Tuning a nanobody against an acyl carrier protein

The target is an acyl carrier protein from Rhodobacterales, a member of the family that shuttles growing acyl chains between enzymes. The site is a mostly helical surface where hydrophobic side chains lie among acidic and polar ones.

The target sequence: MQTREDIKAFIVQEFVPGGSTGEIGDDLDLLNTGVIDSLGVLNLISALENDFGLVIEPEDMDTANFATVEKIHAFIHAKRAA

The starting nanobody: QVQLVESGGGLVQAGGSLRLSCAASGIKFKHHIMAWYRQDPGKQRALVARIDLLGKAEYDDSVKGRFTISRDNAKNTVHLQMNSLKPEDTAVYYCNAVLLFSDIEYWGQGTQVTVSS

The predicted pose of the binder on its target:
Amino acid sequence: MQTREDIKAFIVQEFVPGGSTGEIGDDLDLLNTGVIDSLGVLNLISALENDFGLVIEPEDMDTANFATVEKIHAFIHAKRAA
Amino acid sequence: QVQLVESGGGLVQAGGSLRLSCAASGIKFKHHIMAWYRQDPGKQRALVARIDLLGKAEYDDSVKGRFTISRDNAKNTVHLQMNSLKPEDTAVYYCNAVLLFSDIEYWGQGTQVTVSS
């Protein structure tokens, strides 16, 4: 199982060039703070499908699933457990 | 399809150095957590060093200060610089890749490191 630090490393790699994981708390709202904008959520979903092989259903497309590192961690865990 | 190929192992005298390399193909390398493990005869593989997507490294206490893990995402390679080698470092060393967001992991075939006293 991936740690929350690994999820933060991915977010920094993809959306925060030159940033650090220390700037991203587990509960930081990634959408409201602008770390990930609405286009970024679509890019994140595309990466989850195409690069990581997750099966993303239309009901999963709720941006609330991706609003924080904690929610992303829970979403990924639920998809892998199913 | 997926291949992890280790190189750089061999016989070296205590106090010497070796540089292990692992070339990866068939994976999206930048999305994998990379690691080196080693295995003594009759024992399970033990983590030696781990490097995350951003290049942050973690080490087993027995190698800290002597070994350095690094990655080159442009070349799809991970390295282990092994300095101040001891006979206790004698083992088969394995490259390991874990795809982020999954339980999927890949292993190389291993490279022998032998440190003579």

All structures and binding changes described here are a computational model's predictions, not experimental observations. Residues are numbered sequentially along each chain, without an antibody numbering scheme. Each mutant is made from, and compared with, the best design so far, called the incumbent.

Leu100, in the binder's CDR3 loop, rests against the target's Gln2, Asp6 and Phe10. Does L100V weaken or strengthen the binder's grip? Neither, the predicted grip is essentially unchanged, and leucine stays. Valine keeps target Asp6 and trades the other contacts for target Phe52, while binder His31 gains a hydrogen bond to target Glu14. A smaller aliphatic side chain seems to serve about as well.

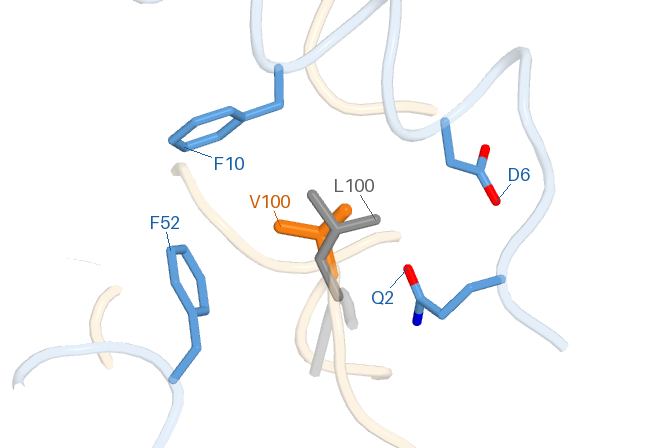
L100V is shown with the old side chain in gray, the new one in orange, and target Gln2, Asp6, Phe10 and Phe52 in blue. These views use one predicted model apiece and draw its polar contacts as dashes; only those that persist from model to model count as bonds in the text.

Is there any binding penalty from L100N, which puts an amide in place of that leucine beside target Gln2, Asp6 and Phe10? Yes, the model predicts a penalty. It cannot place this mutant reliably, so there are no new contacts to read. Asparagine is close to leucine in size, which suggests that its polarity is the trouble.

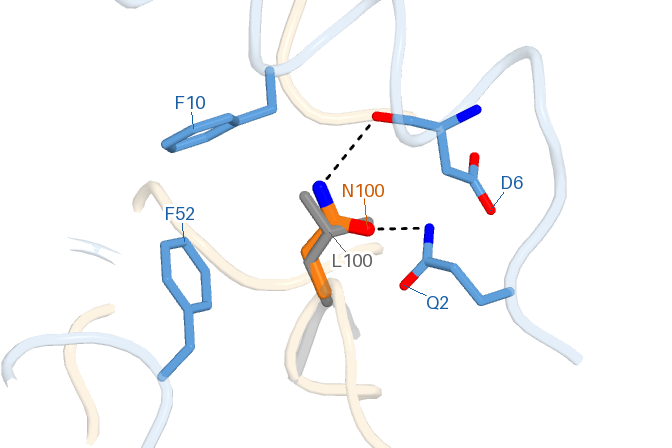
L100N is shown with target Gln2, Asp6, Phe10 and Phe52.

In CDR2, binder Leu53 lies against target Phe10 and Gln13. True or false: L53H strengthens binding? False; predicted binding gets much weaker, and no dependable arrangement of the complex emerges. A flat, polar imidazole probably covers target Phe10 less well than leucine does.

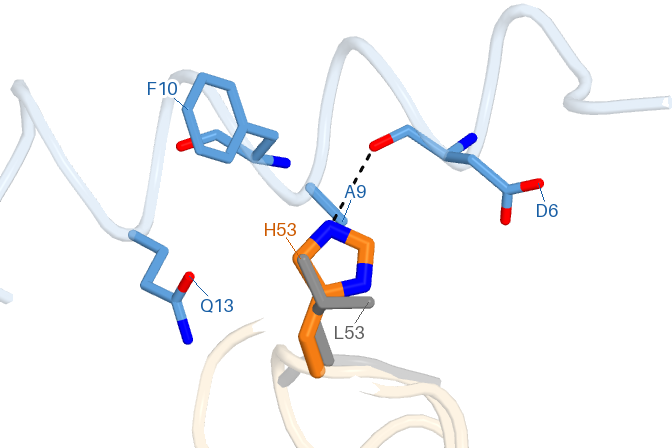
L53H appears beside target Asp6, Ala9, Phe10 and Gln13.

The binder's His31, in CDR1, touches target Asp51 and Phe52. Does H31A loosen or tighten the hold? It loosens the predicted hold greatly. The model no longer settles on a binding position, plausibly because a lone methyl group cannot fill the space the ring occupied.

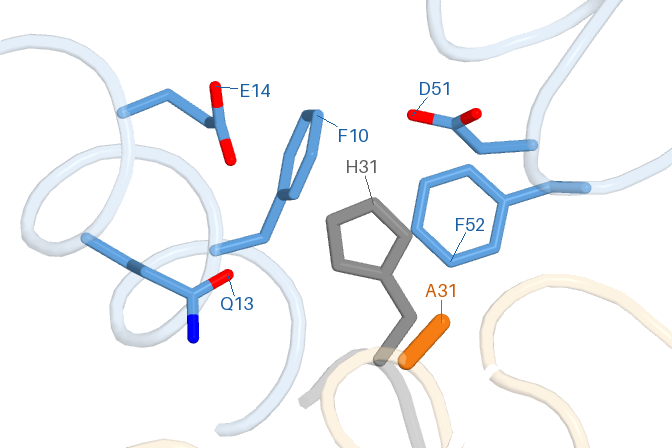
H31A is drawn with target Phe10, Glu14, Asp51 and Phe52.

Phe101 of the binder's CDR3 sits in a hydrophobic cluster formed by target Ile7, Phe10, Leu48, Phe52 and Ile76. Does F101H carry a binding cost? Yes, a large one is predicted, and the mutant's placement is uncertain. Histidine keeps a ring, but its polar nitrogens would likely find few partners in such oily surroundings.

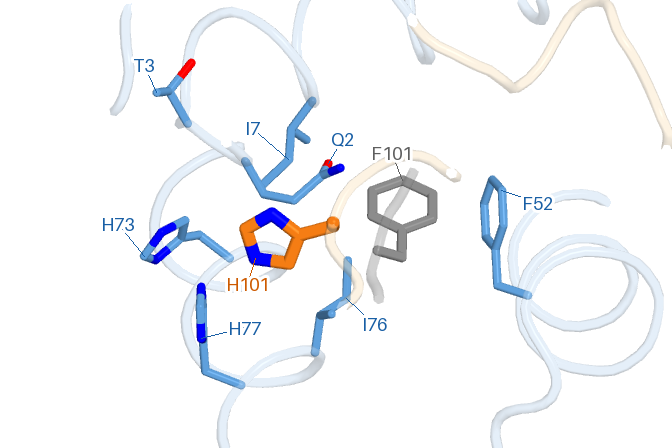
F101H is shown with target residues including Ile7, Phe52 and Ile76.

Back in CDR1, H31Y swaps the histidine lying against target Asp51 and Phe52 for tyrosine. Is it true that this strengthens binding? True, predicted binding improves, and the mutant becomes the incumbent. Tyr31 keeps both contacts, reaches target Phe10 and Glu14 as well, and forms a hydrogen bond with that glutamate. The gain could come from the broader ring, the hydrogen bond or both.

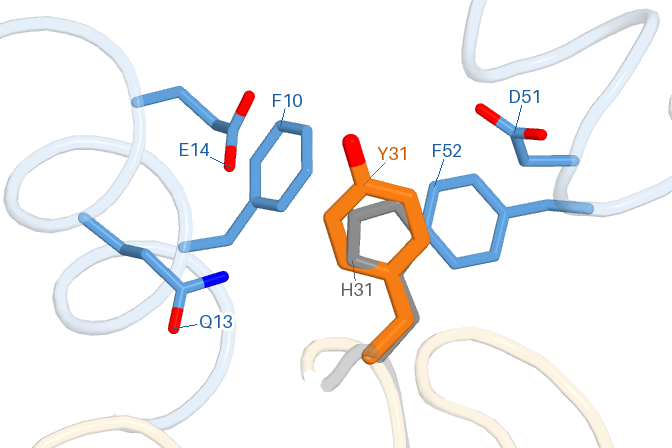
H31Y appears with target Phe10, Glu14, Asp51 and Phe52.

In CDR3, binder Ser102 makes a backbone hydrogen bond to target Gln2. Does S102L weaken or strengthen the grip? It weakens it in the model. Leucine lies against target Gly53 and Leu54, but the hydrogen bond is gone. The added packing apparently does not repay the disturbance to the loop.

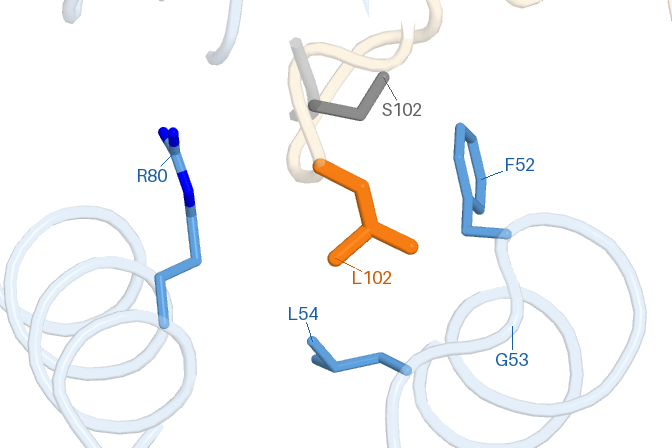
S102L is drawn with target Phe52, Gly53, Leu54 and Arg80.

Any penalty from F101Y, which adds a hydroxyl to the CDR3 ring seated among target Phe10, Leu48, Phe52 and their neighbors? Yes, a heavy predicted penalty, with no trustworthy structure for the complex. Together with the histidine result, this suggests that the cluster has little tolerance for a polar group, even on an aromatic ring.

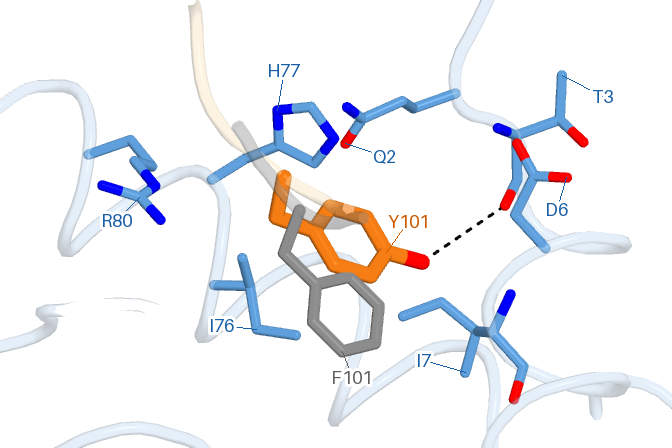
F101Y is shown with target residues including Gln2, Ile7, Ile76 and Arg80.

The incumbent's Tyr31 spans target Phe10, Glu14, Asp51 and Phe52. True or false: Y31P improves binding? False; computed binding is far weaker, and the binder's position is left unresolved. Like alanine, proline offers no aromatic face, and its constrained backbone may also reshape CDR1.

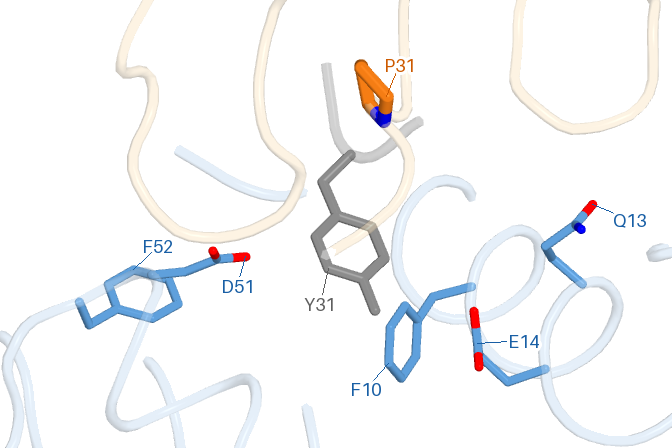
Y31P appears beside target Phe10, Glu14, Asp51 and Phe52.

Y31F removes only the hydroxyl from that tyrosine, which hydrogen bonds to target Glu14. Does the grip slacken or tighten? Neither, it is predicted to be about the same, so tyrosine stays. Phe31 touches the same target residues without the hydrogen bond. This implies that tyrosine's advantage over histidine comes mostly from how its ring packs.

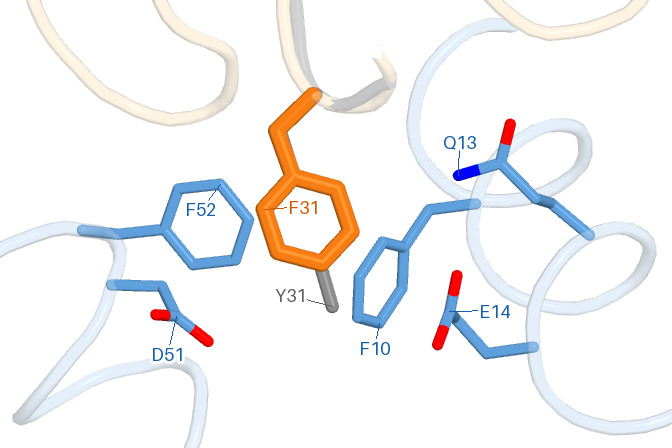
Y31F is drawn with target Phe10, Glu14, Asp51 and Phe52.

Binder Leu99, in CDR3, leans on target Phe52 and makes a backbone hydrogen bond to target Gln2. Is there a price for L99T? Yes, modelled binding weakens. Threonine preserves the backbone bond but loses the contact with target Phe52. Binder Leu100 now touches that ring, which seems too little to replace the longer side chain at position 99.

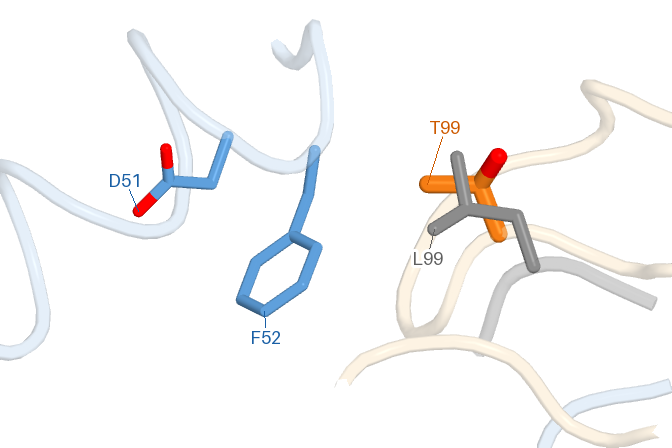
L99T is shown with target Asp51 and Phe52.

Further along CDR3, binder Asp103 only grazes target Arg80. Is it true that D103G strengthens binding? True, predicted binding improves, and this mutant, which also carries H31Y, becomes the incumbent.

Glycine itself just brushes target Gln2 and Arg80, and the larger changes occur elsewhere. Binder Phe101 gains a backbone hydrogen bond to target Arg80 and loses contact with target Ile7. Binder Ser102 exchanges its bond to target Gln2 for one to the backbone of target Phe52. In CDR2, binder Asp52 ends up near the like charge of target Asp6. Glycine allows backbone angles that other residues disfavor, so it may let CDR3 settle more comfortably.

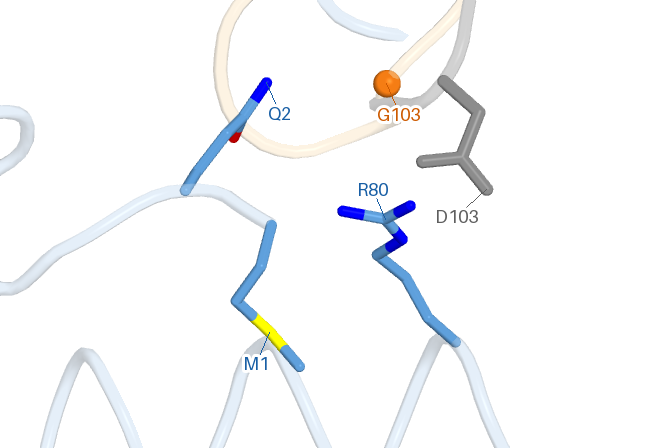
D103G appears with target Met1, Gln2 and Arg80.

Arg50, in the binder's CDR2, forms a salt bridge with target Asp6. Does R50E weaken or strengthen the hold? It weakens the predicted hold sharply. Glu50 finds no lasting contact, binder Asp52 is no longer close to target Asp6, and binder Leu99 and Ser102 lose their hydrogen bonds to the target. Reversing the charge probably turns attraction into repulsion, with effects that reach CDR3.

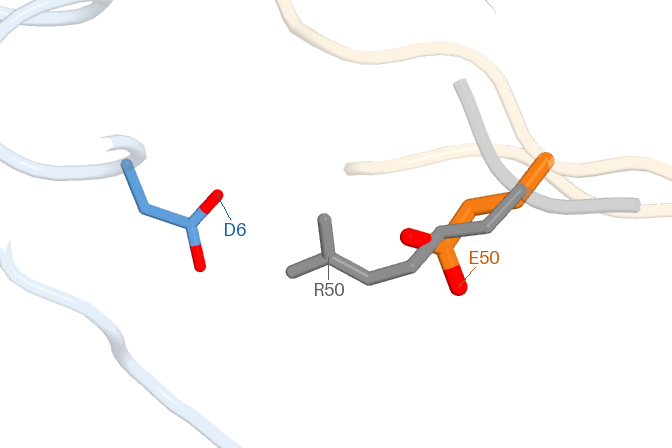
R50E is drawn with target Asp6.

With Gly103 in place, binder Phe101 nestles against target Phe10, Leu48, Phe52 and Ile76, and its backbone bonds to target Gln2 and Arg80. Any penalty from F101Y in this setting? Yes, the predicted loss is again large, and again the complex cannot be modelled with confidence. Whatever freedom glycine gives the loop, it does not appear to accommodate the hydroxyl.

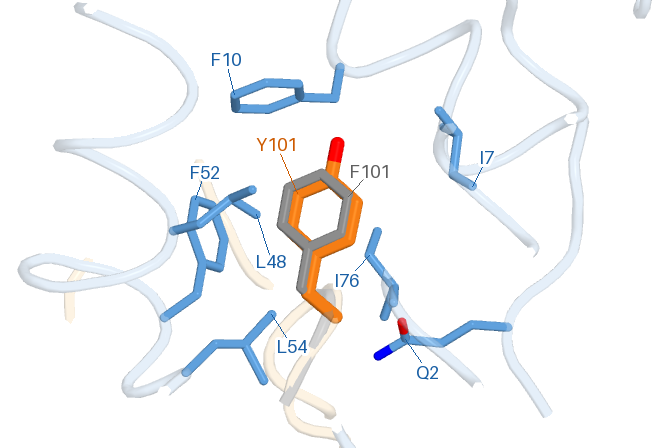
F101Y is shown with target residues including Phe10, Leu48, Phe52 and Ile76.

Next door, binder Leu100 still touches target Gln2, Asp6 and Phe10. True or false: L100Y strengthens binding? False; binding is predicted to be much weaker, and no reliable placement is found. Given that valine is tolerated and asparagine is not, the position seems to suit a modest nonpolar side chain, and tyrosine is probably too bulky.

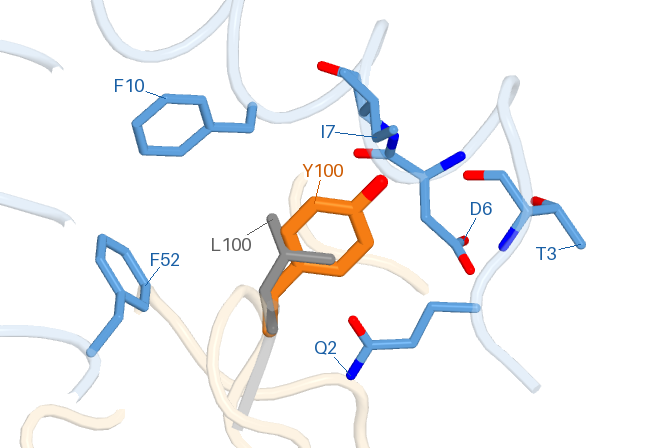
L100Y is laid onto the incumbent's pose, with target Gln2, Asp6, Phe10 and Phe52 among the residues drawn.

Binder Asp52, in CDR2, sits near target Asp6, and both are negatively charged. Does D52E loosen or tighten the grip? It loosens the computed grip greatly. Glu52 makes only glancing contact with target Asp6 and Ala9. The longer acid may be harder to fit, but the contacts do not explain so large a loss.

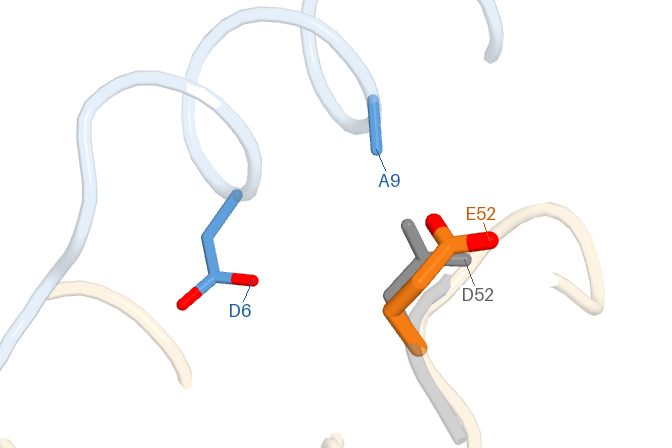
D52E appears beside target Asp6 and Ala9.

R50Q puts a neutral amide in place of the CDR2 arginine that pairs with target Asp6. Does it cost any binding? Yes, the model predicts a penalty. Gln50 has no stable partner on the target, binder Leu99 loses its backbone bond to target Gln2, and binder Asp52 is no longer near target Asp6. The loss is milder than with glutamate, as expected if an attraction is removed without adding repulsion.

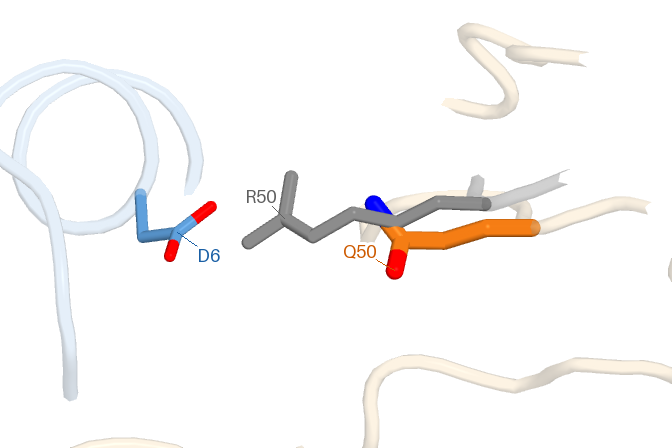
R50Q is shown with target Asp6.

R50N replaces the same salt-bridging arginine with a shorter amide. Is it true that this improves binding? False; predicted binding gets weaker. Asn50 makes no persistent contact with the target, and the changes elsewhere match those with glutamine. All three replacements point to a need for arginine's positive charge, perhaps along with its reach.

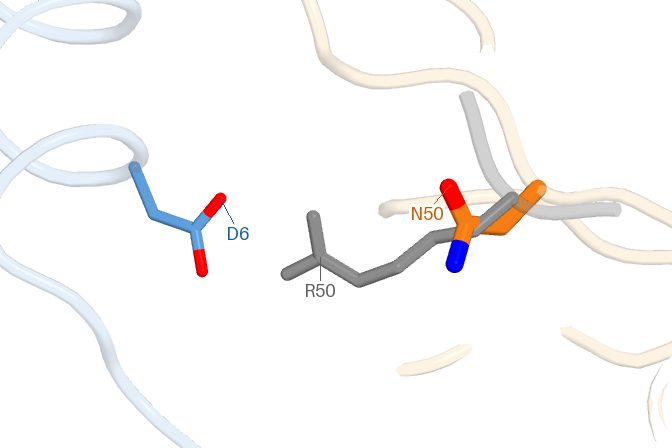
R50N is drawn with target Asp6.

The best design overall carries H31Y and D103G. It is predicted to bind far better than the starting nanobody, although confidence in its modelled interface is only moderate.

Its sequence: QVQLVESGGGLVQAGGSLRLSCAASGIKFKYHIMAWYRQDPGKQRALVARIDLLGKAEYDDSVKGRFTISRDNAKNTVHLQMNSLKPEDTAVYYCNAVLLFSGIEYWGQGTQVTVSS

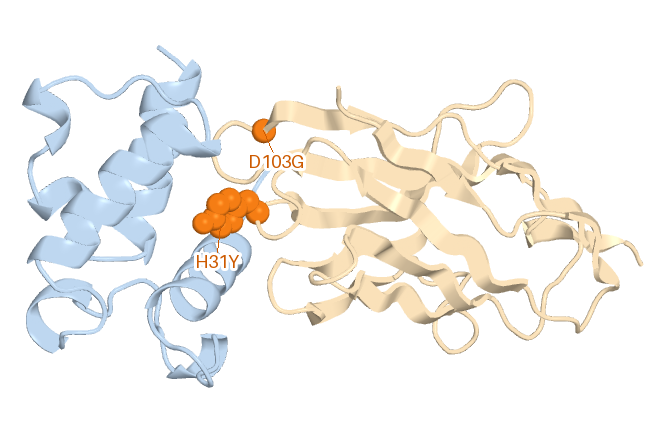
The whole final complex is shown with the target in pale blue, the binder in pale orange, and the H31Y and D103G positions as orange spheres.

Against this target, the predictions favor nonpolar cover for the patch around its Phe10 and Phe52. On the binder, that means phenylalanine at 101, leucines at 53 and 99, leucine or valine at 100, and tyrosine or phenylalanine at 31, where the hydroxyl appears optional. They also favor arginine at 50, opposite target Asp6. Binder Lys28 and Lys30 form salt bridges with target Asp51 and Glu14, and binder Ile33 and Leu54 add packing, though no mutant tests these. In CDR3, serine at 102 and glycine at 103 are preferred, apparently because they help the loop make hydrogen bonds.

The changes to avoid, according to the predictions, are polar replacements at binder positions 53 and 99 to 101, a bulky ring at 100, and loss of the aromatic ring at 31. The same goes for neutralizing or reversing the charge at 50, lengthening the acid at 52, and putting leucine at 102.